Q: What surface of the target does this binder cover?

A: The nanobody covers a mixed patch on an opacity protein from Gammaproteobacteria: a hydrophobic stretch near the N-terminus, and loops carrying aromatic, aliphatic and acidic side chains. All the structures here come from modelling, and the effects on binding are computed from them rather than measured.

Q: The target sequence is: MLRWLPAVLLGWLVVPLASLYAYDDYDAIHSYVSGGLHHWSSEDSSAQGLKIRFGQQLNAFVGAEMHFAIGGEDPDTETSLDRLFGLYAKFILPLDSFSPYVKLGGTSASLSTAGESSSDFEMSYGLGAEFNITDRFFVDLEYMVYLETATLELEGFTLGIGYRLP

The starting nanobody is: QVQLVESGGGLVQPGGSLRLSCAASGFINPATILSWVRQAPGEGFEWVSSISHSGTTYDGDSAKGRFTTSRDDAKNTLYLQMSNLQPEDTGVYYCATFAGYGDFYLVHSWGQGTQVTVSS

Here is the predicted structure of the unmutated complex.
Amino acid sequence: MLRWLPAVLLGWLVVPLASLYAYDDYDAIHSYVSGGLHHWSSEDSSAQGLKIRFGQQLNAFVGAEMHFAIGGEDPDTETSLDRLFGLYAKFILPLDSFSPYVKLGGTSASLSTAGESSSDFEMSYGLGAEFNITDRFFVDLEYMVYLETATLELEGFTLGIGYRLP
Amino acid sequence: QVQLVESGGGLVQPGGSLRLSCAASGFINPATILSWVRQAPGEGFEWVSSISHSGTTYDGDSAKGRFTTSRDDAKNTLYLQMSNLQPEDTGVYYCATFAGYGDFYLVHSWGQGTQVTVSS
Repeated sequence: MLRWLPAVLLGWLVVPLASLYAYDDYDAIHSYVSGGLHHWSSEDSSAQGLKIRFGQQLNAFVGAEMHFAIGGEDPDTETSLDRLFGLYAKFILPLDSFSPYVKLGGTSASLSTAGESSSDFEMSYGLGAEFNITDRFFVDLEYMVYLETATLELEGFTLGIGYRLP
Repeated sequence: QVQLVESGGGLVQPGGSLRLSCAASGFINPATILSWVRQAPGEGFEWVSSISHSGTTYDGDSAKGRFTTSRDDAKNTLYLQMSNLQPEDTGVYYCATFAGYGDFYLVHSWGQGTQVTVSS
């Protein structure tokens, strides 16, 4: 199974388990939004557009996100990203200023080449990190592999700014 | 990485009081909590208490009714006010950053600890 789980579980070896069972931190539960520049790639095409993310952190480690991205055309291939929508689970480690994460979920996206539209849906995965500026504001670097089907390949890199809602 | 420095420990008679301090330098992730953990001589670690970013306190069994945890955000400092101390409270007291849910915990940063000795 996962070789990384022992490292996370070993974090609690310094404190008796029974004493920690009563602990839940409801301050970790929050909503957030982020927006940023989205550089997508599909085979020989790439361009930049905009991506917006809405998230709900359910506890200190697990959240859910909804992603929307649009735009950008590669003029050499005449390929553009018409729309992208995704739903993901986010698994994050809340370190001090730096919080690395992975995401798993599904993406529906549509691309057009020379006016001909093509769309698909597939299971997706990604990784990234949040860099906390204040208690509310963070910078986010994200890499996603959205689609790897026989019809479409789509991946994206996002540099964004996020805000944690009260 | 945040640095945590505990202070305020010492020798006290049974029934006495002490106030421990934990000065934090650096950014503390708001999804984490600051915690007091202690280790008695020859024993394992025992969770004493925690305080969330919003100020909600969580007390372990040994702390209920006797210890009060607080924080001063302006000084970025965590406090543990201990009252009615007994010899079984003797040990090294550490502050640490935790994140937890159910049985899963991440302990990221630790202080060096401060010694508390309760003896007649």

Numbering each chain sequentially, and calling the best design so far the parent, what comes of changing binder phenylalanine 27 to tyrosine and tyrosine 105 to serine?

A: A predicted loss. In the parent, Phe27 in CDR1 rests against target Asp96, Ser97, Asn132 and Thr134, while Tyr105 in CDR3 grazes target Trp12, Tyr21 and Phe61. The mutant cannot be placed reliably, so its contacts are unknown.

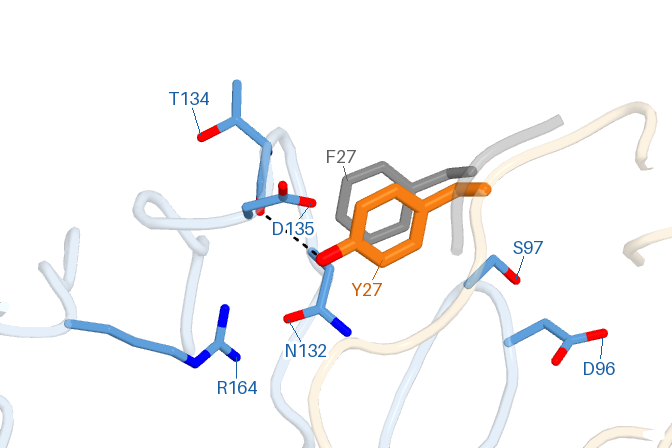
Phenylalanine 27 to tyrosine near target Asp96 and Asn132, with the old side chain gray, the new one orange and target residues blue. Dashes in these pictures mark polar contacts in a single prediction; the text follows the consensus of the predictions, so the two can differ.

Q: What about asparagine 29 to lysine with tyrosine 105 to proline?

A: The predicted loss is large. Binder Asn29 hydrogen-bonds to target Ser99 and the Leu95 backbone. Lysine may be too long for those bonds, and proline could distort CDR3, but no dependable pose emerges to check either idea.

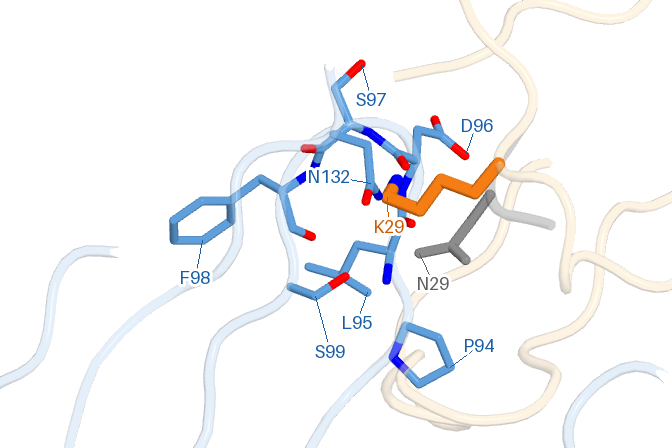
Asparagine 29 to lysine, overlaid on the parent's pose, near target Leu95 and Ser99.

Q: And isoleucine 33 to methionine with serine 54 to glycine?

A: This pair brings a predicted gain and becomes the parent. In CDR1, Ile33 lies against target Tyr23, whereas Met33 only brushes target Asp25. In CDR2, Gly54 keeps the backbone hydrogen bond to target Asp27 but lacks serine's side-chain bond. These contacts do not explain the gain.

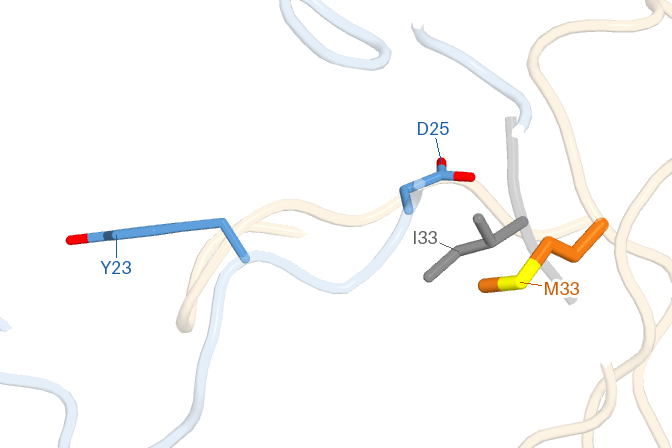
Isoleucine 33 to methionine beside target Tyr23 and Asp25.

Q: How do phenylalanine 27 to tyrosine, isoleucine 28 to phenylalanine and phenylalanine 104 to tyrosine fare?

A: They give a predicted loss. Binder Tyr27 gives up packing against target Asn132 and Thr134, and binder Phe28 only skims that region. In CDR3, Tyr104 loses contact with target Phe61. The added hydroxyls may suit these sites poorly, though the whole pose also moves.

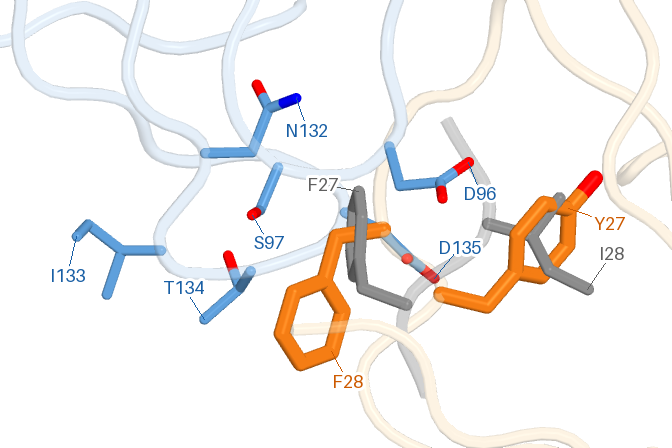
Phenylalanine 27 to tyrosine and isoleucine 28 to phenylalanine near target Asn132, Thr134 and Asp135.

Q: What happens with asparagine 29 to aspartate and tyrosine 101 to histidine?

A: The result is a predicted loss. Binder Asp29 still bonds to target Ser99 and adds Asn132, and His101 in CDR3 gains hydrogen bonds to target Asp24 and Asp25. However, the pose shifts and the bond to the target's Leu95 backbone disappears. Placing a negative charge against target Asp96 may also cost more than the new bonds return.

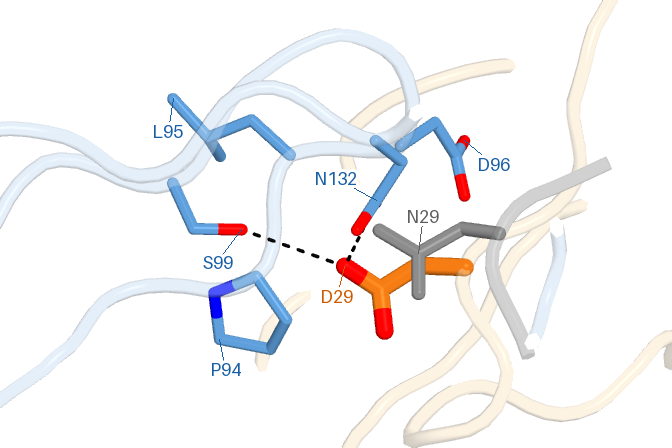
Asparagine 29 to aspartate among target Leu95, Asp96, Ser99 and Asn132.

Q: And glycine 54 to arginine with leucine 106 to methionine?

A: The prediction is essentially unchanged, so the parent stays. Binder Arg54 leans on target Asp27 without glycine's backbone bond, while Met106 in CDR3 reaches beyond target Phe61 to Pro94 and Leu95. The effects may cancel, or both may be small.

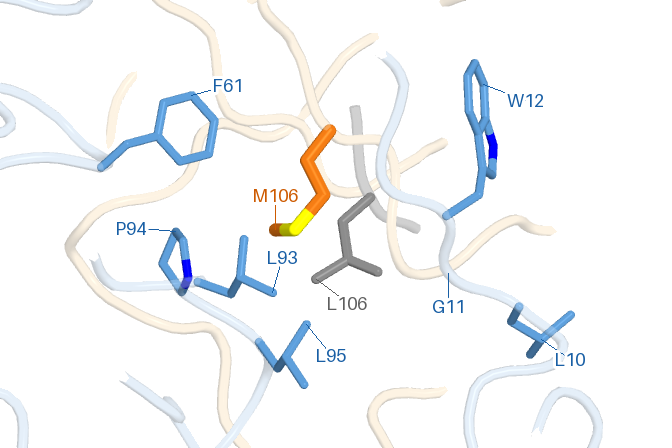
Leucine 106 to methionine near target Phe61, Pro94 and Leu95.

Q: What do alanine 31 to arginine and valine 107 to alanine do?

A: They yield a predicted gain, and both carry forward. In CDR1, Ala31 hardly reaches the target. Arg31 lies along target His30, Gln57, Ala60, Ile92 and Pro94, hydrogen-bonds to Gln57 and forms a salt bridge with Glu130, despite the target's positive Lys90 and Arg164 nearby. Binder Ala107 just grazes target Leu13. Arginine's reach and charge offer a plausible explanation, but the pose moves and neither mutation appears alone.

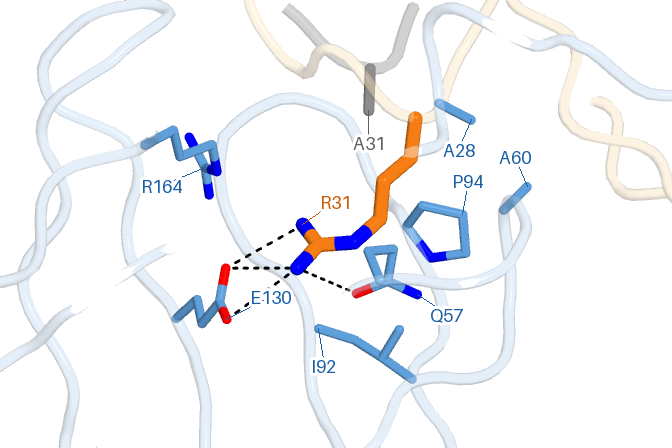
Alanine 31 to arginine among target Gln57, Ile92, Glu130 and Arg164.

Q: How about threonine 97 to arginine, tyrosine 105 to threonine and leucine 106 to arginine?

A: A large predicted loss follows. In the parent's CDR3, Thr97 hydrogen-bonds to target Asp96, Tyr105 meets target Val15, and Leu106 covers target Phe61 and Pro94. The mutant has no trustworthy pose; a charge probably fits that hydrophobic patch badly.

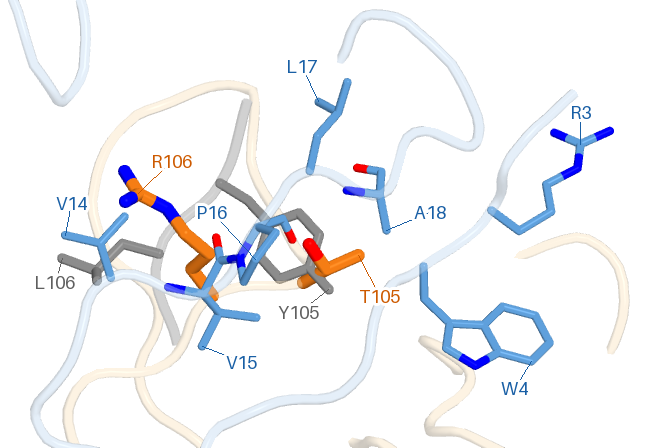
Tyrosine 105 to threonine and leucine 106 to arginine, overlaid on the parent's pose, near target Val15 and Leu17.

Q: And isoleucine 28 to proline, aspartate 59 to glutamate and glycine 102 to arginine?

A: A predicted gain makes this mutant the parent. Binder Pro28 trades packing on target Asn132, Ile133 and Thr134 for a light touch on Asp135. Glu59 in CDR2 has no stable contact, and Arg102 in CDR3 only skims the target around Tyr23 and Asp24. Framework Val2 regains a backbone bond to target Asp96, while binder Asn29 and His108 lose their bonds to it. The contacts give no clear reason; proline might stiffen CDR1, or arginine complement the acidic surface.

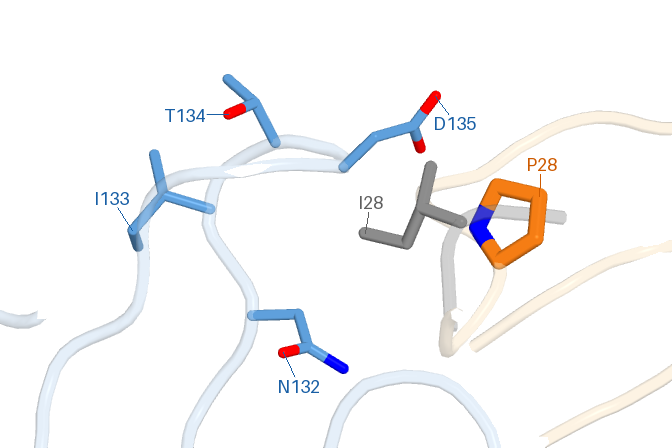
Isoleucine 28 to proline beside target Asn132, Ile133, Thr134 and Asp135.

Q: What of threonine 97 to arginine with alanine 107 to serine?

A: That is a large predicted loss. In the parent, Thr97 bonds to target Asp96 and Ala107 scarcely meets target Trp12. Arginine might seem a natural partner for aspartate, but it may be too bulky here. The mutant's placement is too uncertain to tell.

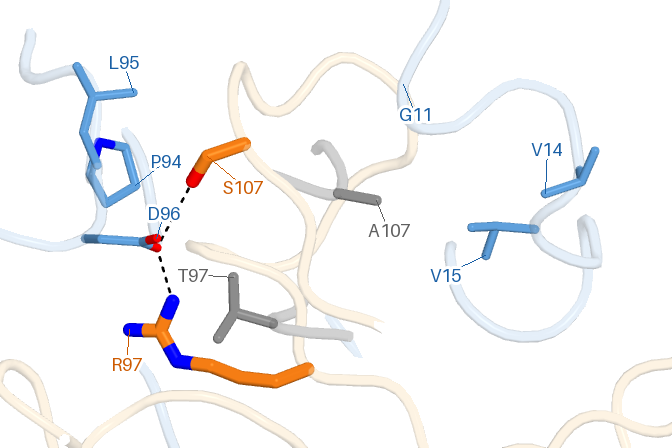
Threonine 97 to arginine and alanine 107 to serine near target Val14, Leu95 and Asp96.

Q: And arginine 31 to serine with tyrosine 105 to glycine?

A: Together they cause a large predicted loss, with no reliable pose. Serine cannot reproduce binder Arg31's long reach or its salt bridge to target Glu130. Glycine removes a ring that now rests on target Val15, Leu17 and Leu20. Either removal could be costly.

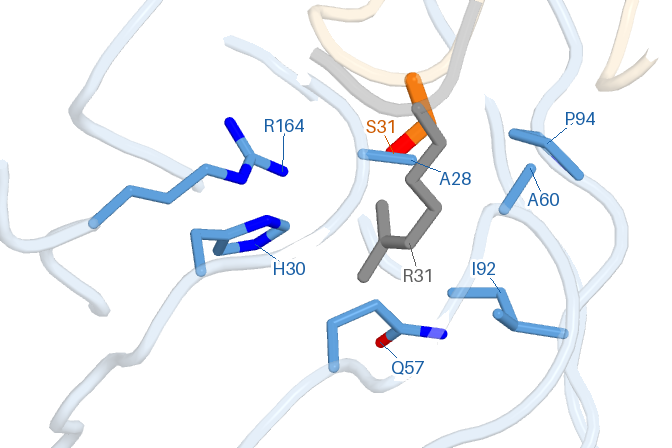
Arginine 31 to serine among target His30, Gln57, Ile92 and Pro94.

Q: How does threonine 32 to alanine with threonine 56 to valine fare?

A: It suffers a large predicted loss. In the parent, Thr32 in CDR1 sits against target Pro94, and Thr56 in CDR2 hydrogen-bonds to target Asp27. Alanine offers less surface, and valine has threonine's shape without its hydroxyl. Both may matter, though the mutant cannot be positioned with confidence.

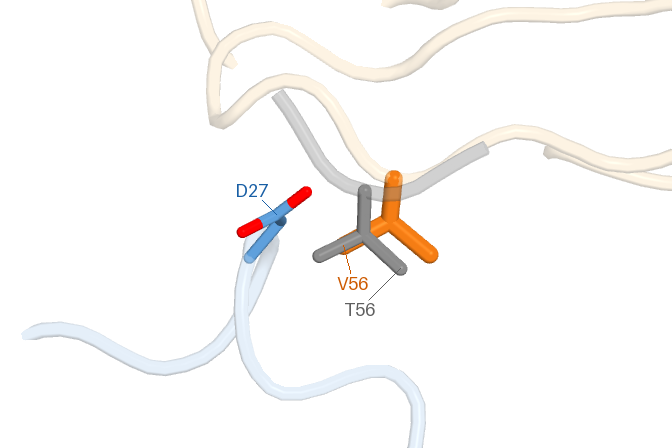
Threonine 56 to valine beside target Asp27.

Q: What about tyrosine 58 to glycine, arginine 102 to histidine and tyrosine 105 to aspartate?

A: Here the predicted loss is large. In CDR2, Gly58 loses tyrosine's packing on target Tyr23 and its bond to the Asp24 backbone. Binder Asp105 leaves the target's hydrophobic stretch, binder His102 merely brushes target Tyr26, and the pose shifts. Losing both rings probably strips away useful packing.

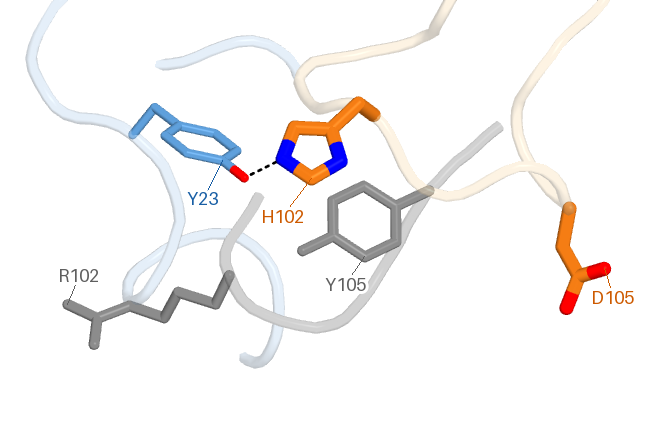
Tyrosine 105 to aspartate and arginine 102 to histidine near target Tyr23, with the parent overlaid on the new pose.

Q: And phenylalanine 27 to tryptophan with tyrosine 101 to glutamine?

A: This mutant shows a large predicted loss. Neither ring at binder position 27 makes a lasting contact. Binder Tyr101 rests against target Asp24, Asn59 and Phe61, whereas Gln101 only grazes target Tyr23, Asp24 and Asp25. The pose moves and binder Arg31 loses packing on target His30 and Gln57, so the tyrosine may help set the orientation.

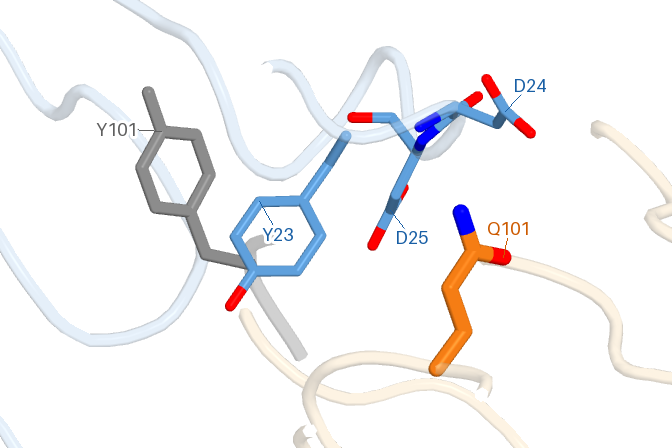
Tyrosine 101 to glutamine near target Tyr23, Asp24 and Asp25, with the parent overlaid on the new pose.

Q: What comes of serine 52 to tyrosine, glycine 100 to proline and tyrosine 105 to histidine?

A: A large predicted loss, without a dependable pose. In the parent, Ser52 in CDR2 bonds to target Asp27, and Gly100 in CDR3 lightly meets target Ala60 and Phe61. Tyrosine may crowd the first site, proline may strain the loop, and histidine is more polar than the ring it replaces against target Val15, Leu17 and Leu20.

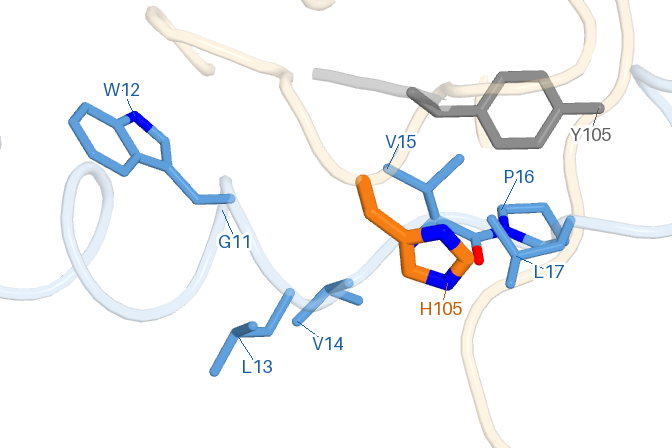
Tyrosine 105 to histidine, overlaid on the parent's pose, near target Val15 and Leu17.

Q: And phenylalanine 27 to serine with leucine 106 to serine?

A: The pair produces a large predicted loss. Binder Leu106 covers target Phe61 and Pro94, which a small polar residue probably cannot do. Binder Phe27 has no stable target contact but might support its own loop. The mutant's pose remains unresolved.

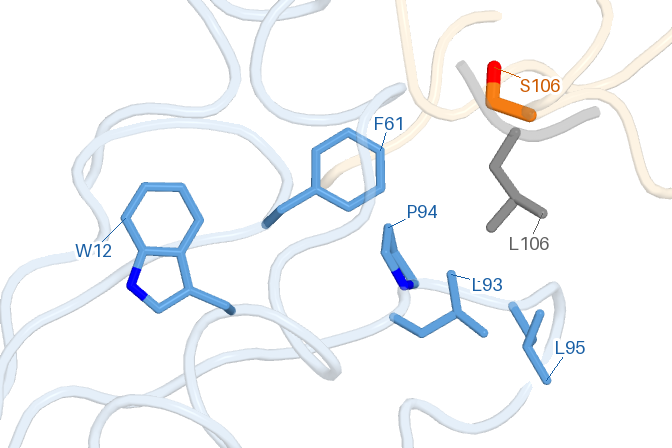
Leucine 106 to serine near target Phe61, Pro94 and Leu95.

Q: Which design is best overall?

A: The one carrying Pro28, Arg31, Met33, Gly54, Glu59, Arg102 and Ala107. It shows a large predicted gain over the start, with moderate confidence in its modelled interface. Its sequence is: QVQLVESGGGLVQPGGSLRLSCAASGFPNPRTMLSWVRQAPGEGFEWVSSISHGGTTYEGDSAKGRFTTSRDDAKNTLYLQMSNLQPEDTGVYYCATFAGYRDFYLAHSWGQGTQVTVSS

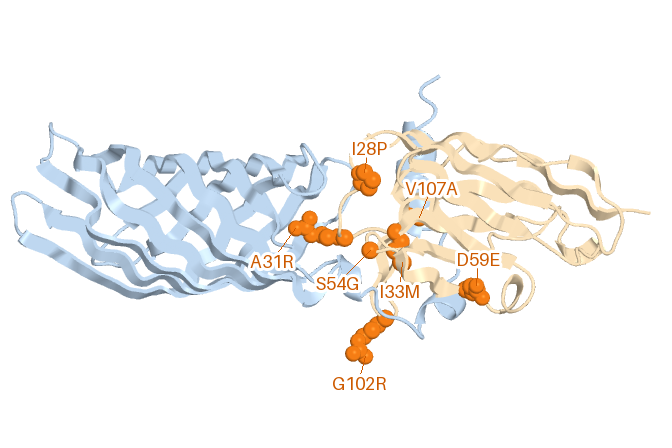
The whole final complex, with the target pale blue, the binder pale orange and side chains that differ from the start as orange spheres.

Q: So what does this target want from a binder?

A: In CDR1, the predictions favor neutral Asn29 bonding to target Leu95 and Ser99, and long, positive Arg31 reaching target Gln57 and Glu130. In CDR2, they favor small hydrogen-bonding residues at 52, 54 and 56 around target Asp27, with Tyr58 on target Tyr23. In CDR3, they favor compact Thr97 at target Asp96, aromatic Tyr101 and leucine or perhaps methionine at 106 against target Phe61, and Tyr105 on target Val15, Leu17 and Leu20.

They disfavor a charge at binder position 29, arginine at 97, polar residues at 106 and replacing those tyrosines. Because every mutant combines mutations, each single-position preference remains an inference.